# Side-chain replacements in a nanobody designed against a DUF1871 domain-containing protein

Target, a DUF1871 domain-containing protein from Planctomycetia: MADLYEVVREAVHTKWDPIGIGESALELGEYDSYVSGLCNLLRSNPSEVEVFGYLWIVETDSLGLMGNRQATEQFAKWLRELVST

Starting nanobody (numbered sequentially, not by an antibody scheme): QVQLQESGGGLVQAGGSLRLSCAASGRTSSLSYMGWFRQAPGKEREFVAAIHLLYGIPKYVDSVKGRFTISRDNSKNTVYLEMNSLKPEDTAVYYCGAKEDTESSSSNIEAYGYWGQGTQVTVSS

Computed backbone of the complex, before any changes:
């Protein structure tokens, strides 16, 4: 069985990183609070829109950012494709 | 409509831990967030943590990040606040709140339409 948690954890910190922490993000575990919930969503065979909705709430409410819609849509698409096999 | 009941408060020494629970009953399907707010003597009620009820996405006030964890048990309509590394400044009455609004911030106290009666947390030095 693929190690979805570790793949998603790495991707959130290195591919998405909406705060823009950079190389230290993964070591600091800045986004660790969101990884398990995102994995649960991904296991439920979600639509791309549902994955985006999750990430958008994290970005604009939990993290308090303005949000980068294009980047977050691209990451949602990447995550959906990751689990689509 | 919605009733909220807190439990788990008490007296603990600094560095200790407590777990608060909030059980929601009634018409809970319309709720977007549940959260915890606290009020110390002589101070206004302030945001502590909230959780999105569908997605389980948490939000915390900065002073509790890394020490407190909010979680939800969907099958029981219950949210929990696990409080670790407690400090005397965490002493307060802790209130469970619930909101239906999806537009405002999860930390916006004015968006919360339902409240429990509160549970006392006291952290001694």
């Amino acid at each position: 069985m693929a190690d979805l948690y570790e793949v998603v954890r790495e991707a959130v910190h290195t591919k998405w990183d909406p705060i823009g922490i950079g190389e230290s993000a993964l070591e600091l575990g800045e986004y660790d609070s969101y990884v398990s919930g995102l994995c649960n969503l991904l296991r439920s065979n979600p639509s791309e829109v549902e994955v985006f909705g999750y990430l958008w709430i994290v970005e604009t409410d939990s993290l308090g950012l303005m949000g980068n819609r294009q980047a977050t849509e691209q990451f949602a698409k990447w995550l959906r494709e990751l689990v689509s096999t | 409509q919605v009733q909220l009941q807190e439990s788990g408060g008490g007296l603990v020494q600094a560095g200790g831990s407590l777990r608060l629970s909030c059980a929601a009953s009634g018409r809970t399907s319309s709720l977007s967030y549940m959260g915890w707010f606290r009020q110390a003597p002589g101070k206004e009620r302030e945001f502590v943590a909230a959780i999105h009820l569908l997605y389980g996405i948490p939000k915390y006030v900065d002073s509790v990040k890394g020490r407190f964890t909010i979680s939800r048990d969907n099958s029981k309509n219950t949210v929990y606040l696990e409080m670790n590394s407690l400090k005397p400044e965490d002493t307060a009455v802790y209130y469970c709140g619930a909101k239906e609004d999806t537009e405002s911030s999860s930390s916006n106290i004015e968006a919360y339409g339902y409240w429990g009666q509160g549970t006392q947390v006291t952290v001694s030095s």

All structures and binding outcomes described here were predicted computationally, and none was measured.

## 1. Mutant I57V/S106H

Binder Ile57, in CDR2, lay against target Tyr34, Tyr54, Ile57 and Val58, while binder Ser106, in CDR3, hydrogen-bonded to target Asp61 through both backbone and side chain. The mutant scored far below the starting design, which remained the reference. It could not be placed reliably on the target. Valine trims a hydrophobic contact and histidine puts a ring where a small hydroxyl had been, but their effects could not be separated here.

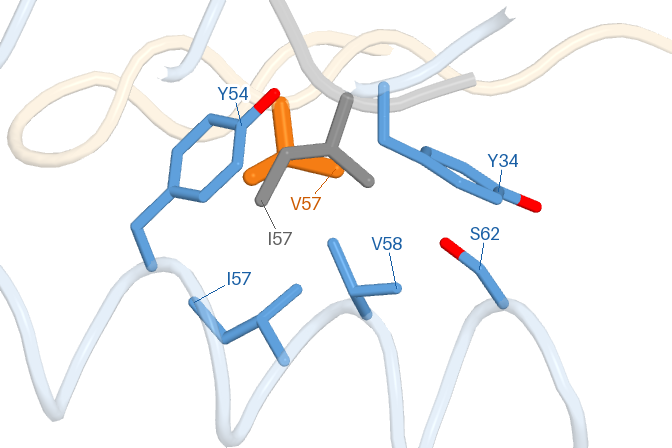
The I57V replacement near target Tyr34, Tyr54, Ile57 and Val58, with the old side chain in gray, the new one in orange and target residues in blue. In every panel, a dashed line is a polar contact in that particular model; a bond that most other predictions lack is treated as absent in the text.

## 2. Mutant Y55W/I57L

Both replacements fell in CDR2, where binder Tyr55 rested on target Tyr54 and Ile57, part of the hydrophobic patch also covered by binder Ile57. Together they were predicted to impair binding severely, and no dependable complex emerged. The larger indole or the shifted branch point of leucine may have spoiled the fit.

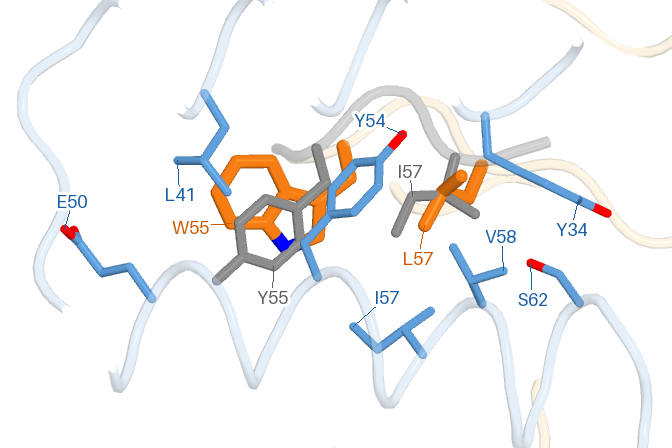
Y55W and I57L beside target Tyr34, Tyr54, Ile57 and Val58.

## 3. Mutant S105T/S106T

The adjacent CDR3 serines each formed hydrogen bonds with target Asp61. With threonine at both positions, the design scored far below the reference and its binding mode was uncertain. Threonine keeps the hydroxyl but adds a methyl group, which suggested that at least one position had little spare room or needed the conformational freedom of serine.

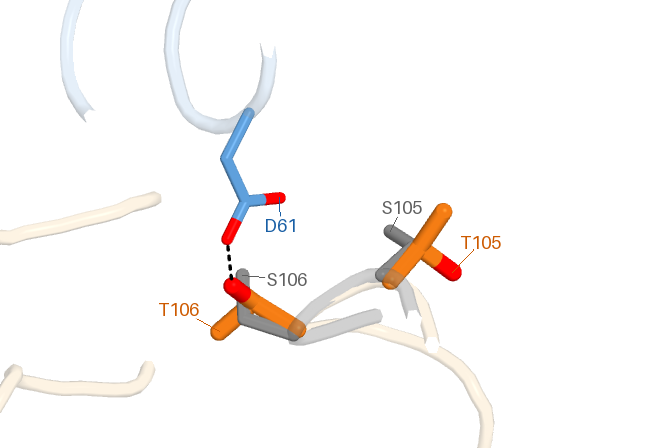
S105T and S106T next to target Asp61.

## 4. Mutant P58L

Binder Pro58, in CDR2, contacted target Tyr34 and made a backbone hydrogen bond to target Ser62. A large loss of binding was predicted for this replacement. Leu58 kept the hydrogen bond but no longer met the tyrosine. The compact proline ring probably supplied both a close fit against the aromatic side chain and a backbone restraint that leucine could not.

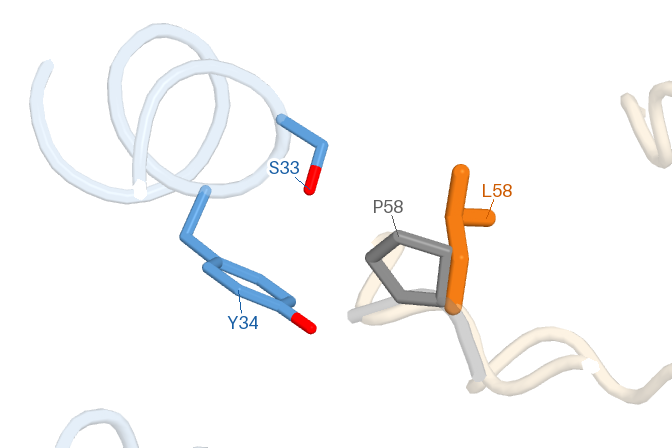
P58L with target Ser33 and Tyr34.

## 5. Mutant Y55G

This replacement removed the binder side chain that lay over target Tyr54 and Ile57. The mutant fell far below the reference, with no well-defined position on the target. Glycine would leave that hydrophobic surface uncovered and loosen CDR2, and either effect could explain the result.

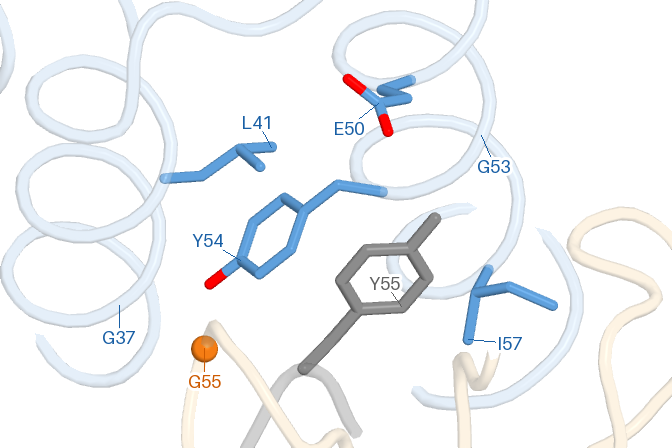
Y55G near target Leu41, Tyr54 and Ile57.

## 6. Mutant L54Y/Y55F

In CDR2, binder Leu54 had no consistent contact with the target, and its neighbor Tyr55 touched target Tyr54 and Ile57. The pair of replacements was predicted to improve binding, and the mutant became the reference. The new binder Tyr54 hydrogen-bonded to target Glu50, while Phe55 kept the earlier contacts and extended to target Leu41, Glu50 and Gly53. The added polar contact, a more hydrophobic residue at position 55, or both could have been responsible.

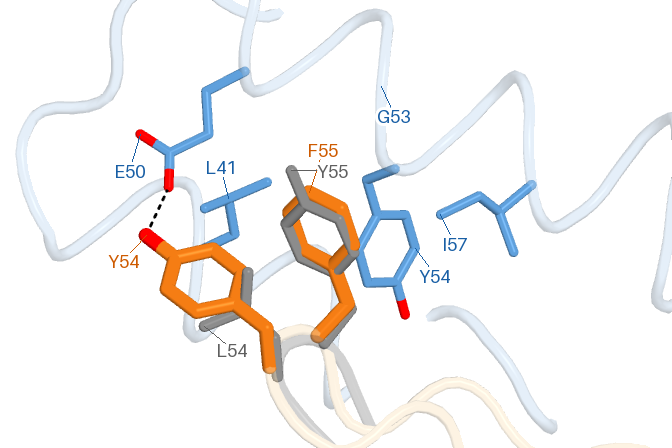
L54Y and Y55F with target Leu41, Glu50, Gly53, Tyr54 and Ile57.

## 7. Mutant Y33K

Binder Tyr33, in CDR1, formed a hydrogen bond with target Asp61. Lysine here scored far below the reference and yielded no trustworthy model of the complex. Although a positive charge might seem a natural partner for aspartate, the flexible chain probably could not reproduce the shape and support of the aromatic ring.

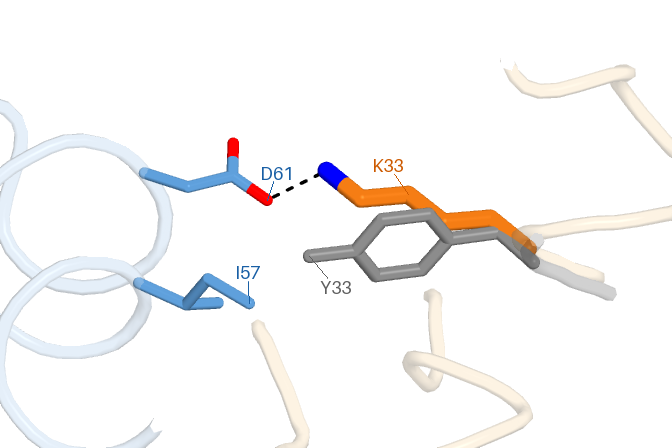
Y33K near target Ile57 and Asp61.

## 8. Mutant Y33F/F55Y

These replacements removed the hydroxyl through which binder Tyr33 bonded to target Asp61 and added one to binder Phe55, which lay against target Leu41, Glu50, Gly53, Tyr54 and Ile57. The combination was predicted to impair binding. Phe33 only grazed target Ile57 and Asp61, whereas Tyr55 retained most of the packing and hydrogen-bonded to the backbone of target Glu50. The lost bond to Asp61 or the added polarity at position 55 may have been the cause.

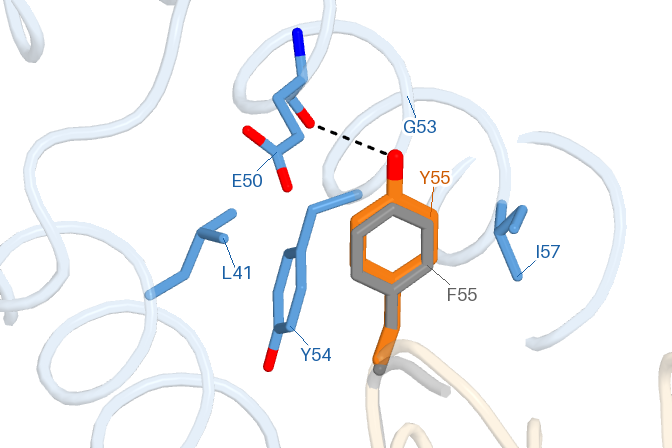
F55Y with target Leu41, Glu50, Gly53, Tyr54 and Ile57.

## 9. Mutant S106R

Arginine was substituted for binder Ser106, whose backbone and hydroxyl both engaged target Asp61. Predicted binding was greatly impaired, and the nanobody found no reliable placement. A salt bridge was possible in principle, but so long a side chain probably could not fit where the loop backbone itself approached the carboxylate.

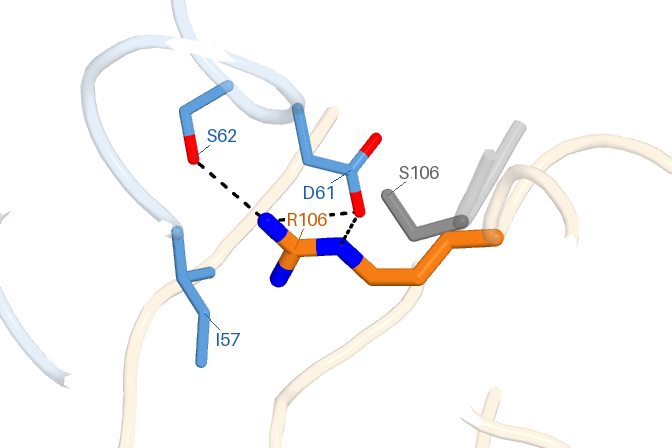
S106R near target Ile57, Asp61 and Ser62.

## 10. Mutant K59I/S106Y

Binder Lys59, in CDR2, lay along target Asp61 and Ser62, forming a salt bridge with Asp61 and a hydrogen bond to its backbone. Binder Ser106 bonded to the same aspartate. The double mutant scored far below the reference, and its pose was unresolved. Isoleucine cannot make the polar side-chain contacts of lysine, and tyrosine is much bulkier than serine, so either could have disrupted this site.

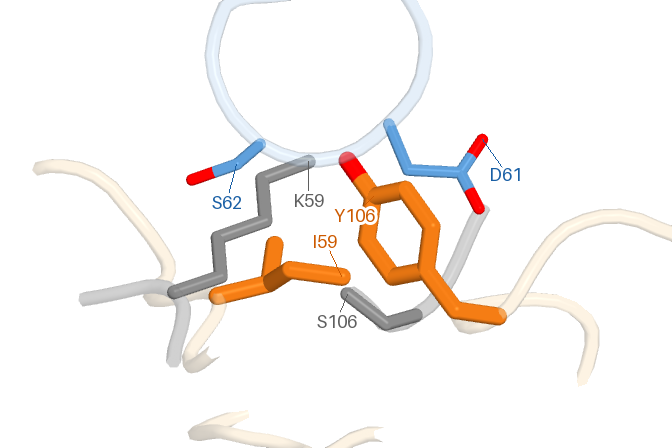
K59I and S106Y beside target Asp61 and Ser62.

## 11. Mutant Y54T/S105K

Binder Tyr54 hydrogen-bonded to target Glu50, and binder Ser105 to target Asp61. Replacing both was predicted to impair binding. Thr54 made no persistent contact, and binder Phe55 also lost touch with target Glu50. Lys105 bonded to the backbone of target Thr60 instead of pairing with Asp61, perhaps because it was too long to turn back toward the carboxylate. The loss could not be assigned to one replacement.

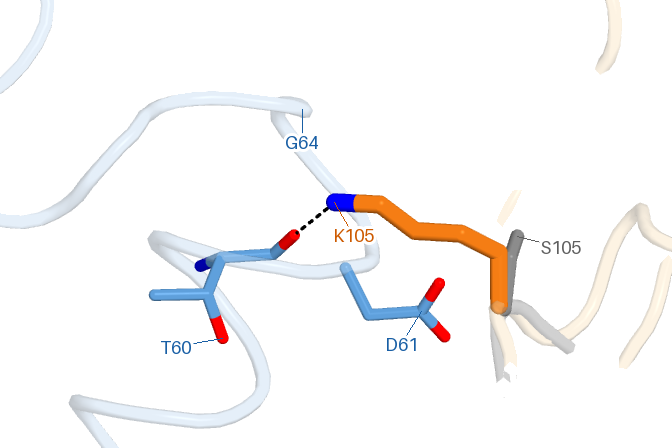
S105K with target Thr60, Asp61 and Gly64.

## 12. Mutant S106T

Here binder Ser106, a hydrogen-bond partner of target Asp61, was changed to threonine on its own. The design scored far below the reference and gave no credible bound arrangement. This replacement alone could therefore have accounted for mutant 3, leaving the effect of S105T unknown. A hydroxyl was evidently not sufficient, and even an extra methyl group appeared to crowd the site or distort the loop.

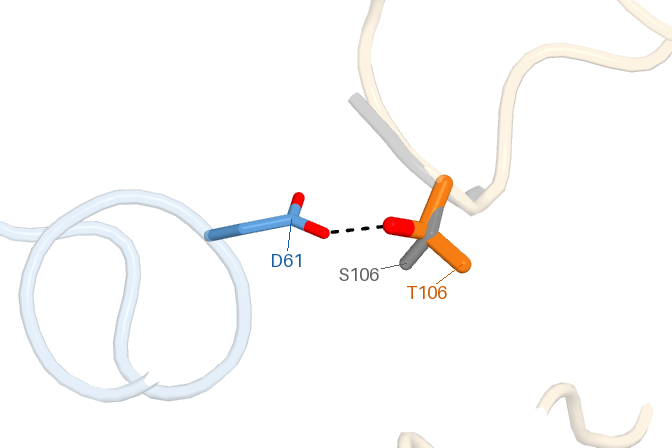
S106T next to target Asp61.

## 13. Mutant H52F/I57M

In the reference, binder His52 of CDR2 only brushed target Ile57, while binder Ile57 sat on target Tyr34, Tyr54, Ile57 and Val58. The two replacements were predicted to impair binding sharply, leaving the complex poorly defined. Methionine is longer and more flexible than isoleucine, and phenylalanine is larger than histidine and lacks its polar nitrogens. Either might have disturbed the fit of the loop.

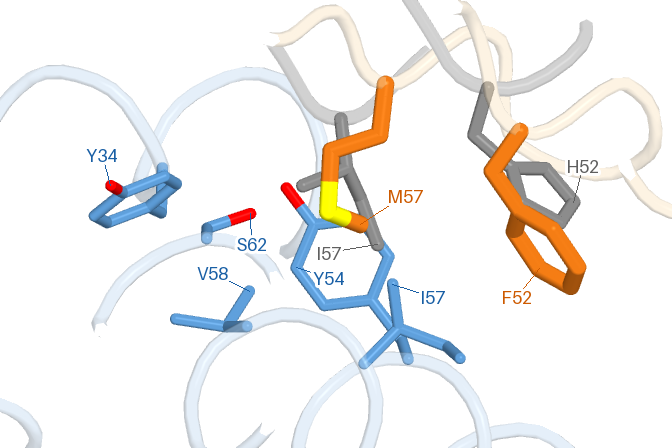
H52F and I57M near target Tyr34, Tyr54, Ile57 and Val58.

## 14. Mutant F55L

Binder Phe55 spread across target Leu41, Glu50, Gly53, Tyr54 and Ile57. The leucine mutant scored above the reference and took its place, carrying binder Tyr54 forward. Leu55 contacted only target Tyr54, and the hydrogen bond from binder Tyr54 to target Glu50 disappeared, so the contacts did not explain the gain. Taken with the glycine mutant, the result suggested that position 55 needed some hydrophobic bulk but not an aromatic ring.

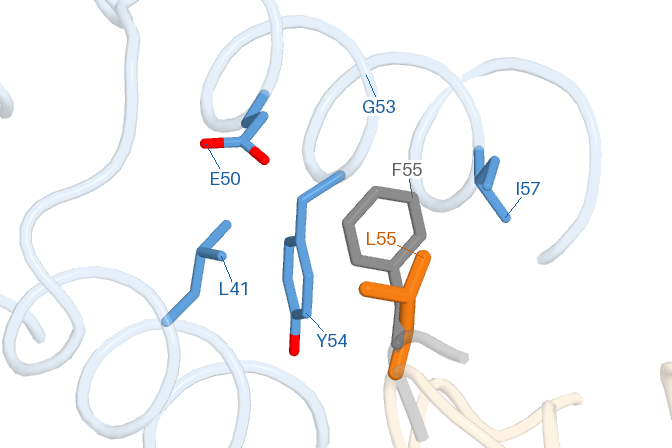
F55L with target Leu41, Glu50, Gly53, Tyr54 and Ile57.

## 15. Mutant I57V

Binder Ile57, still in contact with target Tyr34, Tyr54, Ile57 and Val58, was shortened by a methyl group. Predicted binding was essentially unchanged, and the reference kept isoleucine. Val57 lost target Tyr34 but held the rest of the patch. Possibly in compensation, binder His52 settled against target Ile57, binder Leu55 reached target Glu50, and binder Tyr54 regained its hydrogen bond to that glutamate. This tolerance pointed to S106H as the likelier problem in mutant 1, although the background differed.

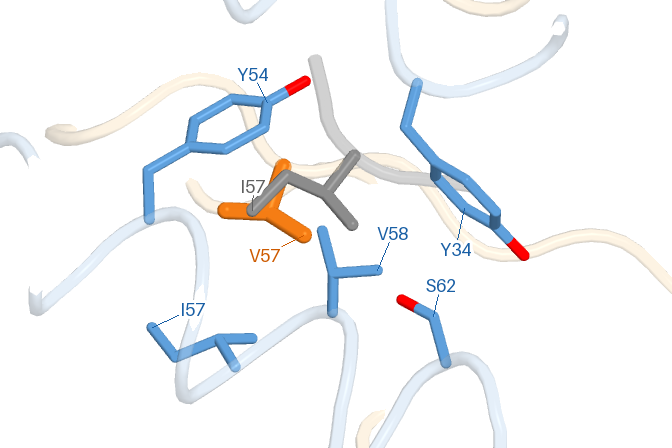
I57V with target Tyr34, Tyr54, Ile57 and Val58.

## 16. Mutant S106D

This replacement put a carboxylate at binder position 106, where serine hydrogen-bonded to target Asp61. The mutant scored far below the reference and could not be positioned with confidence. Repulsion between the aspartates may have contributed, but the similar results with arginine and threonine suggested that size and shape mattered regardless of charge.

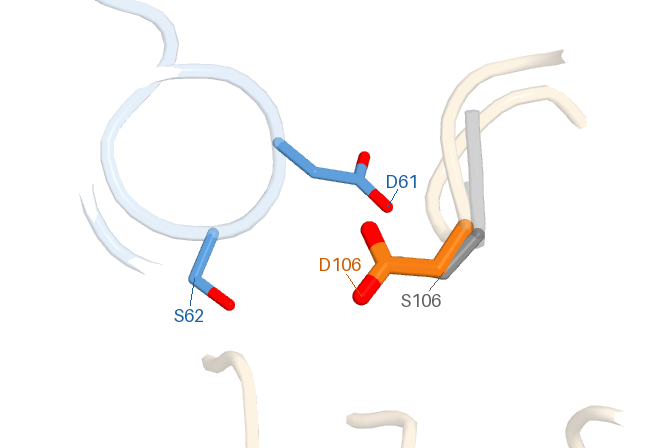
S106D beside target Asp61 and Ser62.

## 17. Mutant Y33A

In the current reference, binder Tyr33 made only light contact with target Ile57 and Asp61. Truncation to alanine was nevertheless predicted to impair binding. Ala33 had no lasting contact, while binder His52 now leaned on target Ile57 and hydrogen-bonded to target Asp61. The histidine may have partly filled in for the tyrosine, whose ring probably helped shape the binding surface more than its direct contacts implied.

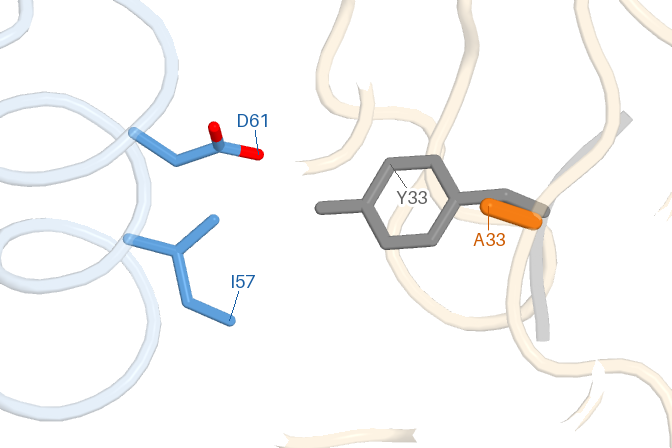
Y33A near target Ile57 and Asp61.

## 18. Mutant I57L

Binder Ile57 was exchanged for its isomer at the patch formed by target Tyr34, Tyr54, Ile57 and Val58. A severe loss of binding was predicted, with no stable placement of the nanobody. Because valine had been tolerated, the position appeared to favor branching at the β-carbon over hydrophobic volume alone. This reading also fitted mutants 2 and 13, although each carried a second replacement.

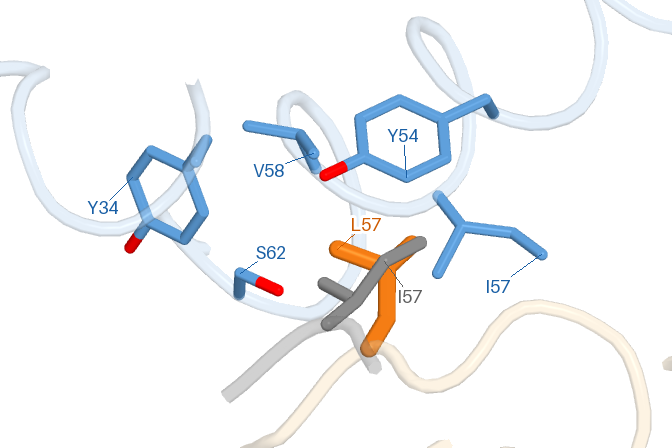
I57L with target Tyr34, Tyr54, Ile57 and Val58.

## 19. Mutant S106N

Asparagine, a neutral hydrogen-bond donor, replaced binder Ser106 opposite target Asp61. This mutant scored far below the reference, and its mode of binding was indeterminate. Removing the negative charge of mutant 16 thus brought no rescue. Every residue tried here was larger than serine, which made limited space the simplest shared explanation.

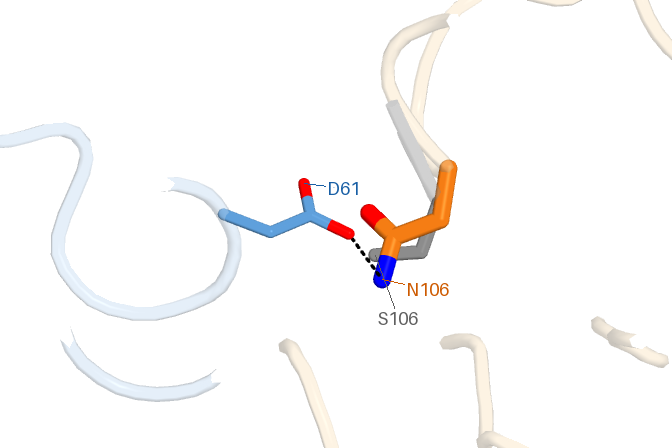
S106N next to target Asp61.

## Final design and preferences of the target

The best design was mutant 14, which carried L54Y and Y55L relative to the starting nanobody. It scored far above the start, and its interface was predicted with confidence.

Final sequence: QVQLQESGGGLVQAGGSLRLSCAASGRTSSLSYMGWFRQAPGKEREFVAAIHLYLGIPKYVDSVKGRFTISRDNSKNTVYLEMNSLKPEDTAVYYCGAKEDTESSSSNIEAYGYWGQGTQVTVSS

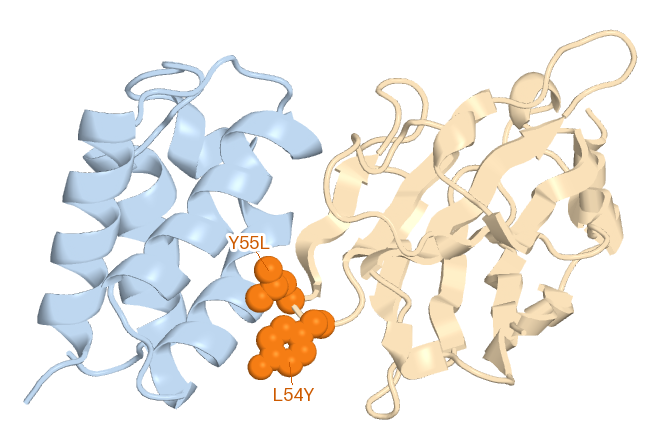
The whole final complex, with the target in pale blue, the binder in pale orange and the side chains that differ from the start as orange spheres.

The predictions favored a binder that covered a hydrophobic patch on the target helices while surrounding target Asp61 with polar partners. On the patch, formed by target Tyr34, Tyr54, Ile57 and Val58, binder position 57 called for a β-branched side chain, either isoleucine or valine. Proline was preferred to leucine at binder position 58, where it met target Ser33 and Tyr34 and bonded through its backbone to target Ser62. Binder position 55 did best with leucine against target Tyr54, although aromatic residues made broader contact. Tyrosine was retained at binder position 54, but its own contribution was never isolated.

At target Asp61, the favored arrangement was a salt bridge from binder Lys59 and hydrogen bonds from binder Ser105 and Ser106. The evidence was strongest for Ser106, since the other two were changed only in double mutants. Tyrosine also remained the preferred residue at nearby binder position 33.

The predictions argued against anything larger than serine at binder position 106, leucine at 57 or 58, glycine at 55, and lysine or alanine at 33. No added positive charge near target Asp61 was rewarded, and close steric fit appeared to count for more than extra charge or a broader contact surface.